Side-chain swaps in a minibinder against Paraburkholderia FliT

The target was the flagellar protein FliT from Paraburkholderia, or possibly one domain of it. The site was a long, almost entirely helical surface, rich in alanine, leucine and aromatic residues, with polar and charged groups scattered among them. All structures and binding effects here are computed estimates and would need confirming by experiment.

Target sequence: MQNIATIERIWQMTKDLELAAAVGDWERAAQLADERSPLLTALGAQPPQEVMARLREIHEIDSRIFEAARVAQQELGAEYQASMQASRNAGRYLSVALA

Starting binder, 82 residues: LNKHIESKEKIEELKEVLEEVERVIEEGGKYNIELAKAIAEAIKKIIEKLEKLLETNEKVYEVGETFGKFDGEVFKKILGLN

The two are predicted to dock like this:
């Protein structure tokens, strides 16, 4: 049946994952996500009622982590576009240099 | 189309440009060598930044996929969310 120790481990890993995302350590965040997923699957579809409050807390943290990942991708996209503009500028200067 | 694929294609295009500029520098001759060297350095820095952005984005994507697809469906069932 449901294991209270398993819920506490999921909670701790979720808190560690949130911190990793907050400091930009996405390699660690991805590792923690991979390690956490099988524990969530092991809970089953109907955990005992006494762990539901903890599960709601974890879900709220997960929602923040998911949004942080979406924001991070937007920021990386903006940095990519800026770098592509710099590459177009370099191409213009190269044309002058080889003329 | 997958943005990761497009990014890798653009990085490879820039590497080809960098190789051509470096060949021109080695040949010397009629070209403005100091300007070409400055351009090669700029392109090298752009490639390094793009490669780092791609690596970071791969990890962000992994987290988003896990949370949006896999773990999100688990929570929907457990918590009765729609």
């Amino acid at each position: 049946m449901q294991n209270i120790a398993t819920i506490e481990r999921i909670w701790q890993m979720t808190k560690d994952l949130e911190l990793a995302a907050a400091v930009g350590d996405w390699e660690r965040a991805a590792q923690l996500a991979d390690e956490r997923s099988p524990l969530l699957t092991a809970l089953g579809a109907q955990p005992p009622q006494e762990v539901m409050a903890r599960l709601r807390e974890i879900h709220e943290i997960d929602s923040r982590i998911f949004e942080a990942a979406r924001v991070a991708q937007q920021e990386l996209g903006a940095e990519y576009q800026a770098s592509m503009q710099a590459s177009r500028n370099a191409g213009r200067y190269l044309s002058v240099a080889l003329a | 189309l997958n943005k990761h694929i497009e990014s890798k294609e653009k990085i490879e295009e820039l590497k080809e440009v960098l190789e051509e500029v470096e060949r021109v520098i080695e040949e010397g001759g009629k070209y403005n060598i100091e300007l070409a060297k400055a351009i090669a350095e700029a392109i090298k820095k752009i490639i390094e930044k793009l490669e780092k952005l791609l690596e970071t984005n791969e990890k962000v994507y992994e987290v988003g996929e896990t949370f949006g697809k896999f773990d999100g469906e688990v929570f929907k069932k457990i918590l009765g969310l729609n």

The binder's first helix and the early part of its second lay along the target from Y80 to L98. Further along the second helix, binder V60, V63 and F67 covered a patch around target W26, A30, F66 and A69, while binder F75 and I78 reached target L40, M52 and L55. Each candidate was made from, and compared with, the best design so far, initially this one.

With I46V/K49T, predicted affinity fell sharply. Binder I46 had rested against target S83, A86 and S87, while binder K49 only grazed target E79 and S83. The candidate could not be placed reliably on the target. Both swaps shortened a side chain and may have loosened the packing, but their effects could not be separated.

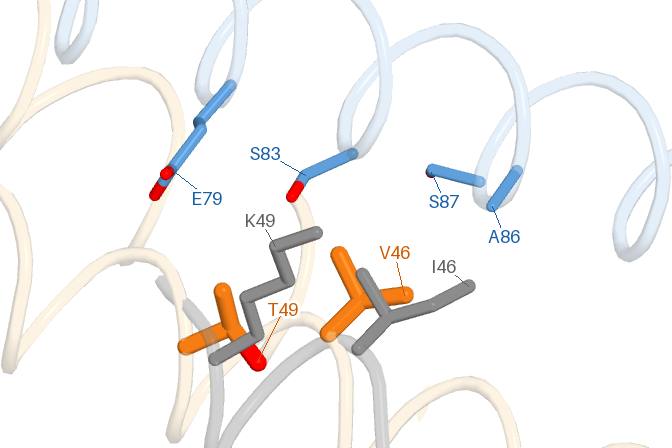
Binder I46V/K49T with target E79, S83, A86 and S87, with old side chains in gray, new ones in orange and target residues in blue. The close-ups each come from a single predicted structure, whose polar contacts are dashed; the discussion ignores those that don't recur across predictions.

N57Y/V63W scored far below the starting design. Binder N57 had touched target L76, and binder V63 had fitted against target W26, A29 and A30. No dependable pose emerged. Two large rings may have been too much for closely packed helices, though either could have been responsible.

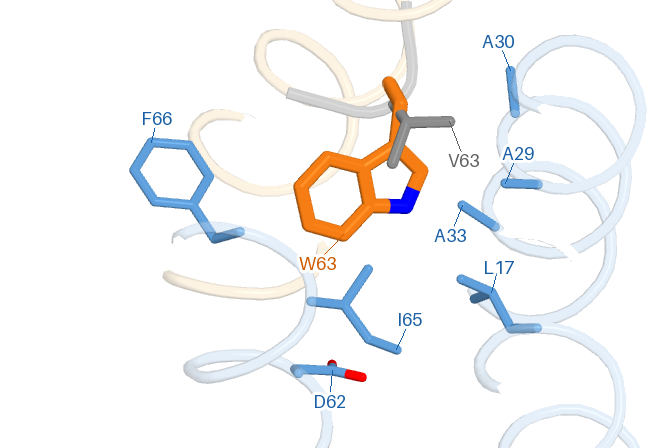
Binder V63W among target L17, A29, A30, A33, I65 and F66.

V63H/F67Y was computed to be unfavorable. Binder H63 kept the valine's neighbors, but binder Y67 held only target D62 and F66, losing the phenylalanine's contacts with target L17 and I65. A new hydrogen bond from binder T66 to target D34 did not make up the difference. Adding polar groups to this largely nonpolar patch plausibly carried a cost.

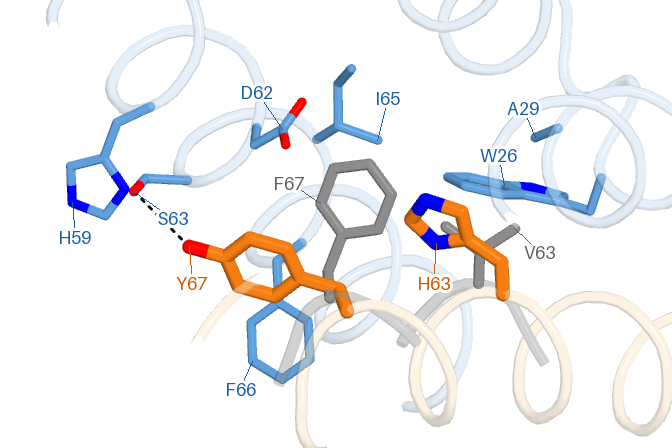
Binder V63H/F67Y near target W26, A29, D62, I65 and F66.

N32S/L81F left predicted affinity about where it was. Binder N32, in the loop, had only brushed target A97, and serine made no lasting contact. Binder F81 lay against target H59 just as leucine had, so the larger ring found no new partner.

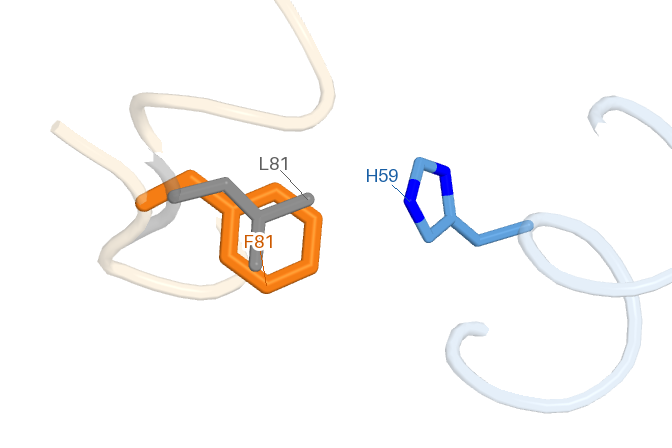
Binder L81F beside target H59.

The I46P/V60L candidate scored level with the starting design. Binder L60 kept the valine's contacts with target W26, A69, A72 and Q73, while binder P46 only skimmed target S83 and S87. Proline usually disrupts a helix, and the contacts did not explain its tolerance here. The result also cautioned against blaming the I46V/K49T loss simply on reduced packing at binder position 46.

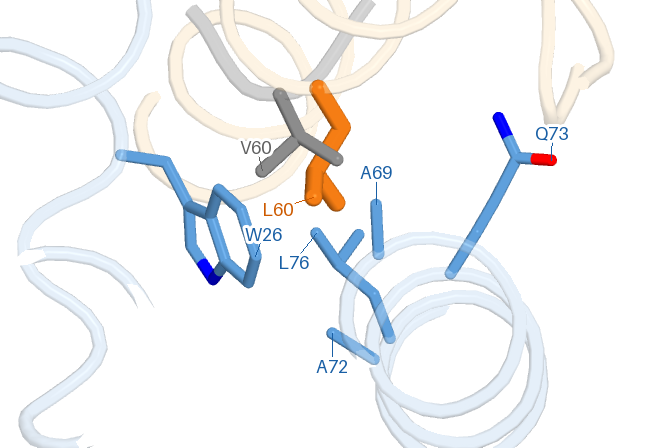
Binder V60L with target W26, A69, A72, Q73 and L76.

K59A/V60W was computed to be strongly unfavorable, and its binding mode was left uncertain. Alanine removed most of the binder side chain that had leaned on target W26 and E27. Tryptophan put a rigid double ring where binder V60 had nestled between target W26 and A69, so crowding was a reasonable suspect.

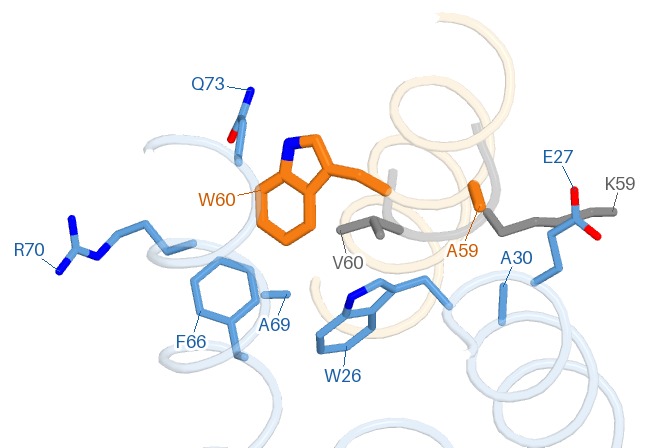
Binder K59A/V60W near target W26, E27, A30, A69 and Q73.

Predicted affinity fell steeply for L14N/V60Y, again with no trustworthy pose. Binder L14 had contacted target S87, and asparagine is both more polar and less suited to a helix. That may have mattered, but this candidate also shared an aromatic ring at binder position 60 with the previous one.

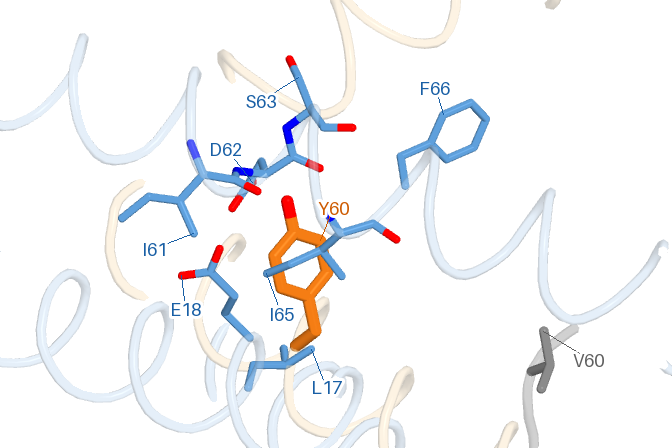
Binder V60Y, laid onto the earlier design's pose, with target L17, E18, D62, I65 and F66.

L53I/V60L was computed to be roughly neutral. Binder I53 retained target E79 and Y80 and added target L76, while binder L60 again occupied the valine's place. Binder V63 lost contact with target W26, and binder F70 with target S37, which suggested that packing had merely been redistributed.

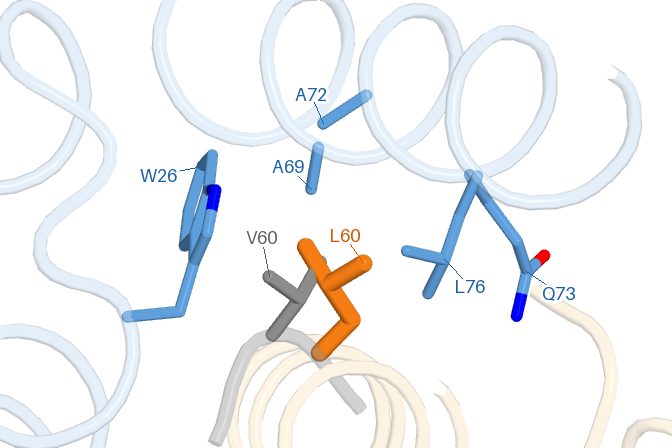
Binder V60L amid target W26, A69, A72, Q73 and L76.

For G68F/F70S, predicted affinity held steady. Binder F68 settled against target F66, which glycine had hardly reached, while binder S70 gave up most of the old ring's contact with target S37. A gain may have offset a loss, or neither contact mattered much.

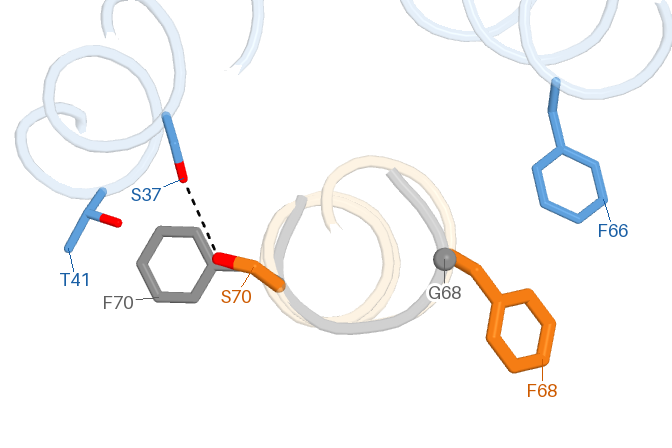
Binder G68F/F70S with target S37, T41 and F66.

V63E/F75R scored far below the starting design and gave no reliable complex. Binder V63 had faced target W26, A29 and A30, and binder F75 had sat among target L40, L55, I58 and H59. Both swaps put charge into mostly hydrophobic surroundings, where the cost of shedding water probably went unrepaid.

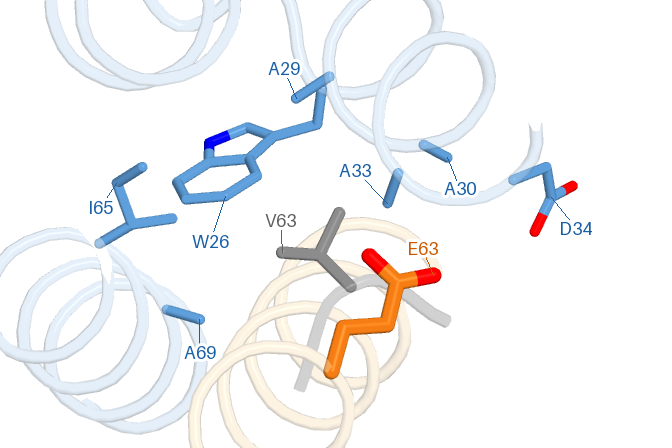
Binder V63E, laid onto the earlier design's pose, with target W26, A29, A30, A33 and I65.

V60F/F67W brought a large fall in predicted affinity. It enlarged both the valine facing target W26 and A69 and the phenylalanine facing target L17, I65 and F66, and the new contacts could not be trusted. Every aromatic tried at binder position 60 had accompanied a large loss, pointing to a size limit there, although each came with a second swap.

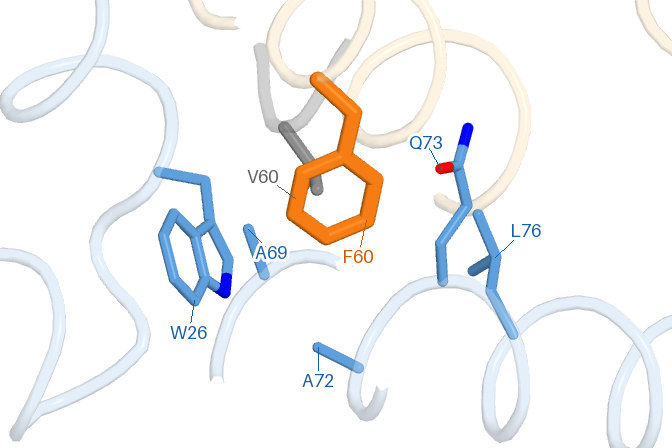
Binder V60F with target W26, A69, A72, Q73 and L76.

V60L/L79V scored about the same as the starting design. Binder L60 kept the valine's partners and also reached target L76, while the shorter binder V79 let go of target H59. Leucine had now been tolerated at binder position 60 in three pairings, perhaps because it can adjust its shape where a flat ring cannot.

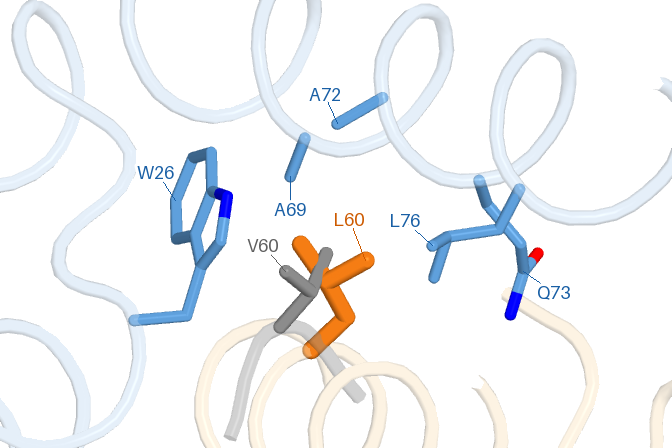
Binder V60L shown against target W26, A69, A72, Q73 and L76.

With A36L/F67L, predicted affinity rose. Binder A36 had scarcely reached target A97, whereas leucine made a hydrophobic contact with target L98. Binder L67 stayed against target D62, I65 and F66 but no longer reached target L17, and the salt bridge from binder D71 to target R36 disappeared. The gain could have come from the added leucine contact, an easier fit at binder position 67, or both. The two swaps were carried forward as the best design so far.

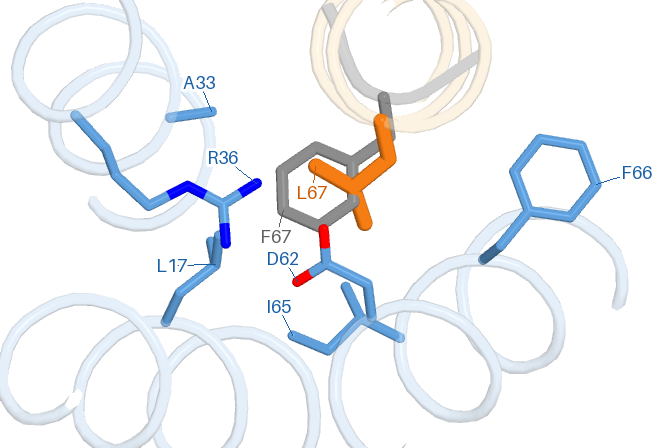
Binder F67L among target L17, A33, R36, D62, I65 and F66.

K59I/L67W was computed to be neutral against that new baseline. Binder I59 kept target W26 and E27 but lost target A30. Binder W67 gave up target I65 and hydrogen-bonded to target D62, and binder D71 regained its salt bridge. Tryptophan's tolerance here cast more suspicion on V60F in the earlier V60F/F67W pair.

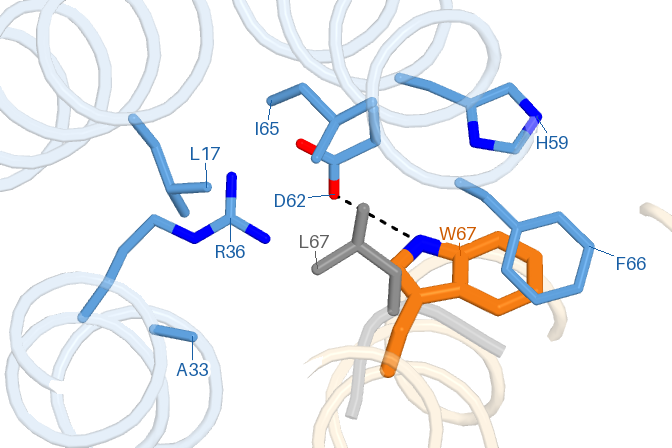
Binder L67W near target R36, H59, D62, I65 and F66.

V63F/L67E made no clear difference to predicted affinity. Binder E67 lost the leucine's packing and only grazed target A33 and F66. Binder F63 kept the valine's partners and spread to target L17, I65 and A69. The ring seemed to take over space its neighbor had vacated, so bulk at binder position 63 was acceptable in at least this setting.

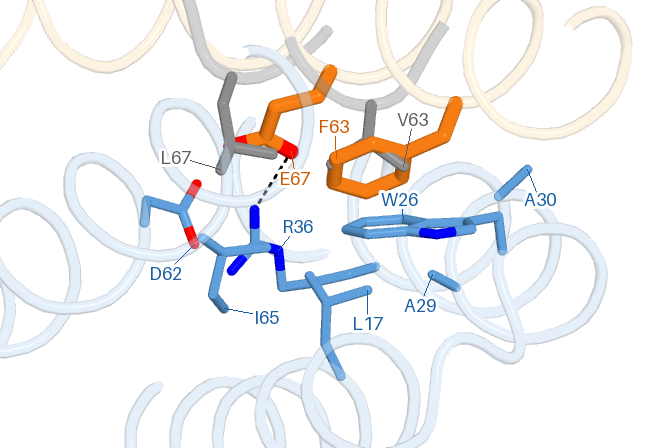
Binder V63F/L67E with target L17, W26, A29, A30, D62 and I65.

F70R/D71S scored on a par with the best design so far. Binder R70 traded the ring's contact with target L40 for a salt bridge to target D34 and a hydrogen bond to target S37. Binder S71 hydrogen-bonded to target R36, where aspartate had bonded to target H59. This stretch appeared to accept polar or nonpolar partners without much preference.

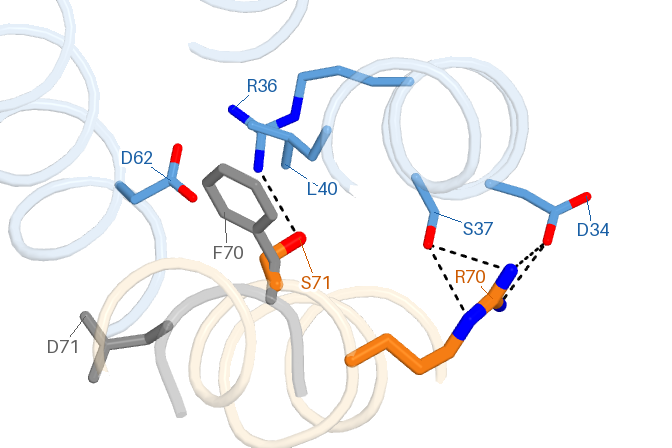
Binder F70R/D71S, with the old binder laid onto the new pose, beside target D34, R36, S37 and L40.

Predicted affinity was essentially unchanged by L35A/F70K. Binder A35 lost the leucine's contact with target A97, and binder K70 lay against target S37 instead of target L40. Binder L1 also appeared against target F66, A69 and R70, while binder N57 and V60 lost contacts, making the individual swaps hard to read.

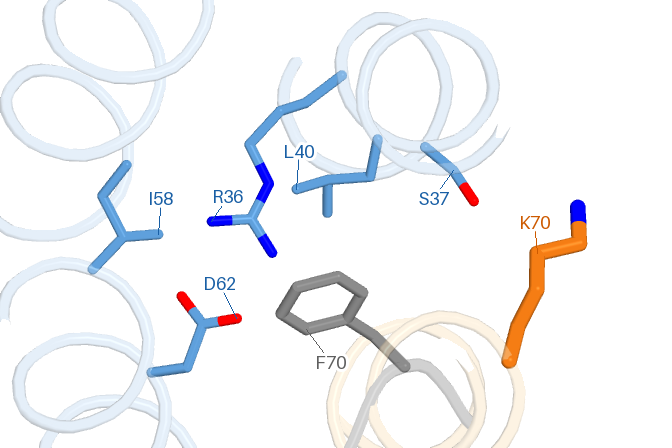
Binder F70K with target R36, S37, L40, I58 and D62.

S7W/E62L was computed to be favorable. Binder S7 had touched and hydrogen-bonded to target Y80; tryptophan gave up that bond but covered target L76, G77 and Y80. Glycine has no side chain, so it plausibly left a shallow hollow suited to a broad ring. Binder L62 also rested on target A30, which glutamate had only brushed. Both swaps joined A36L/F67L in the best design so far.

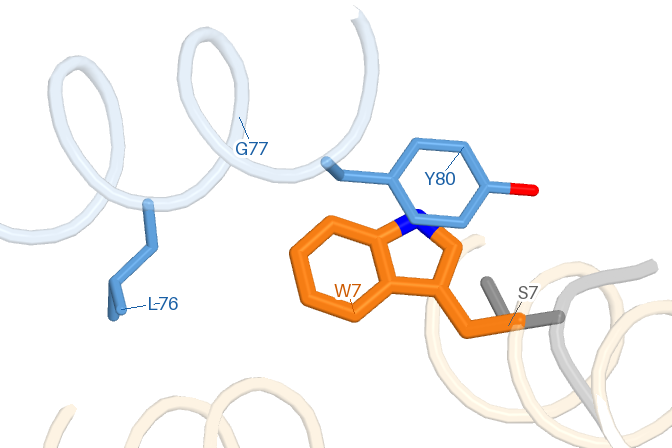
Binder S7W beside target L76, G77 and Y80.

L62E/F70K scored about level with that design and was not kept. Restoring glutamate at binder position 62 loosened the contact with target A30, while binder K70 kept target S37 and lost target L40. Since undoing E62L had no clear cost, S7W probably supplied most of the preceding gain. F70K, and a restored salt bridge from binder D71 to target R36, kept this from being a clean test.

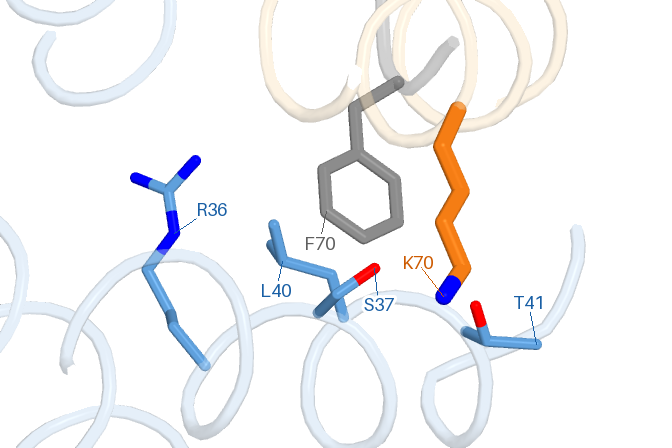
Binder F70K near target R36, S37, L40 and T41.

The best design overall carried S7W/A36L/E62L/F67L. It scored far above the start, and its interface was predicted with confidence.

Final sequence: LNKHIEWKEKIEELKEVLEEVERVIEEGGKYNIELLKAIAEAIKKIIEKLEKLLETNEKVYLVGETLGKFDGEVFKKILGLN

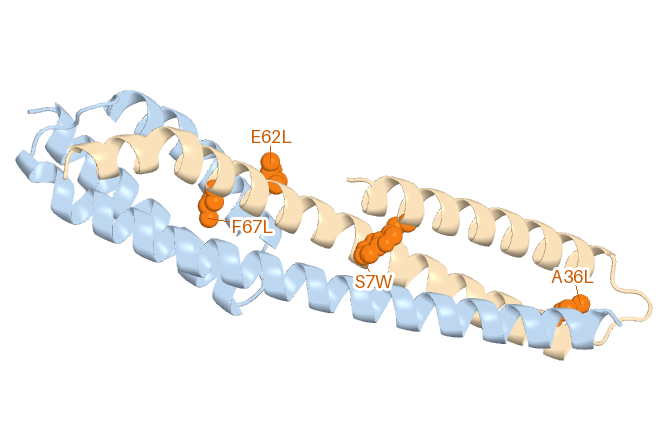
The whole final complex, with the target in pale blue, the binder in pale orange and the S7W/A36L/E62L/F67L side chains as orange spheres.

For this target, the predictions favored a long, mostly hydrophobic binder face with side chains sized to each patch. That meant tryptophan at binder position 7, over target L76, G77 and Y80, and leucines at binder positions 36 and 67, tested as a pair, facing target L98 and I65 respectively. In the center, they favored valine or leucine at binder position 60 and a nonpolar residue at 63, where valine served and phenylalanine was tolerated alongside L67E. Binder F75 and I78 covered the hydrophobic patch around target L55.

Binder position 67 accepted varied side chains depending on the accompanying swap, and binder positions 62, 70, 71, 79 and 81 tolerated the changes tried. The choices to avoid, all inferred from paired swaps, were aromatic rings at binder position 60, tryptophan, histidine or glutamate at 63, arginine at 75, and the I46V/K49T combination.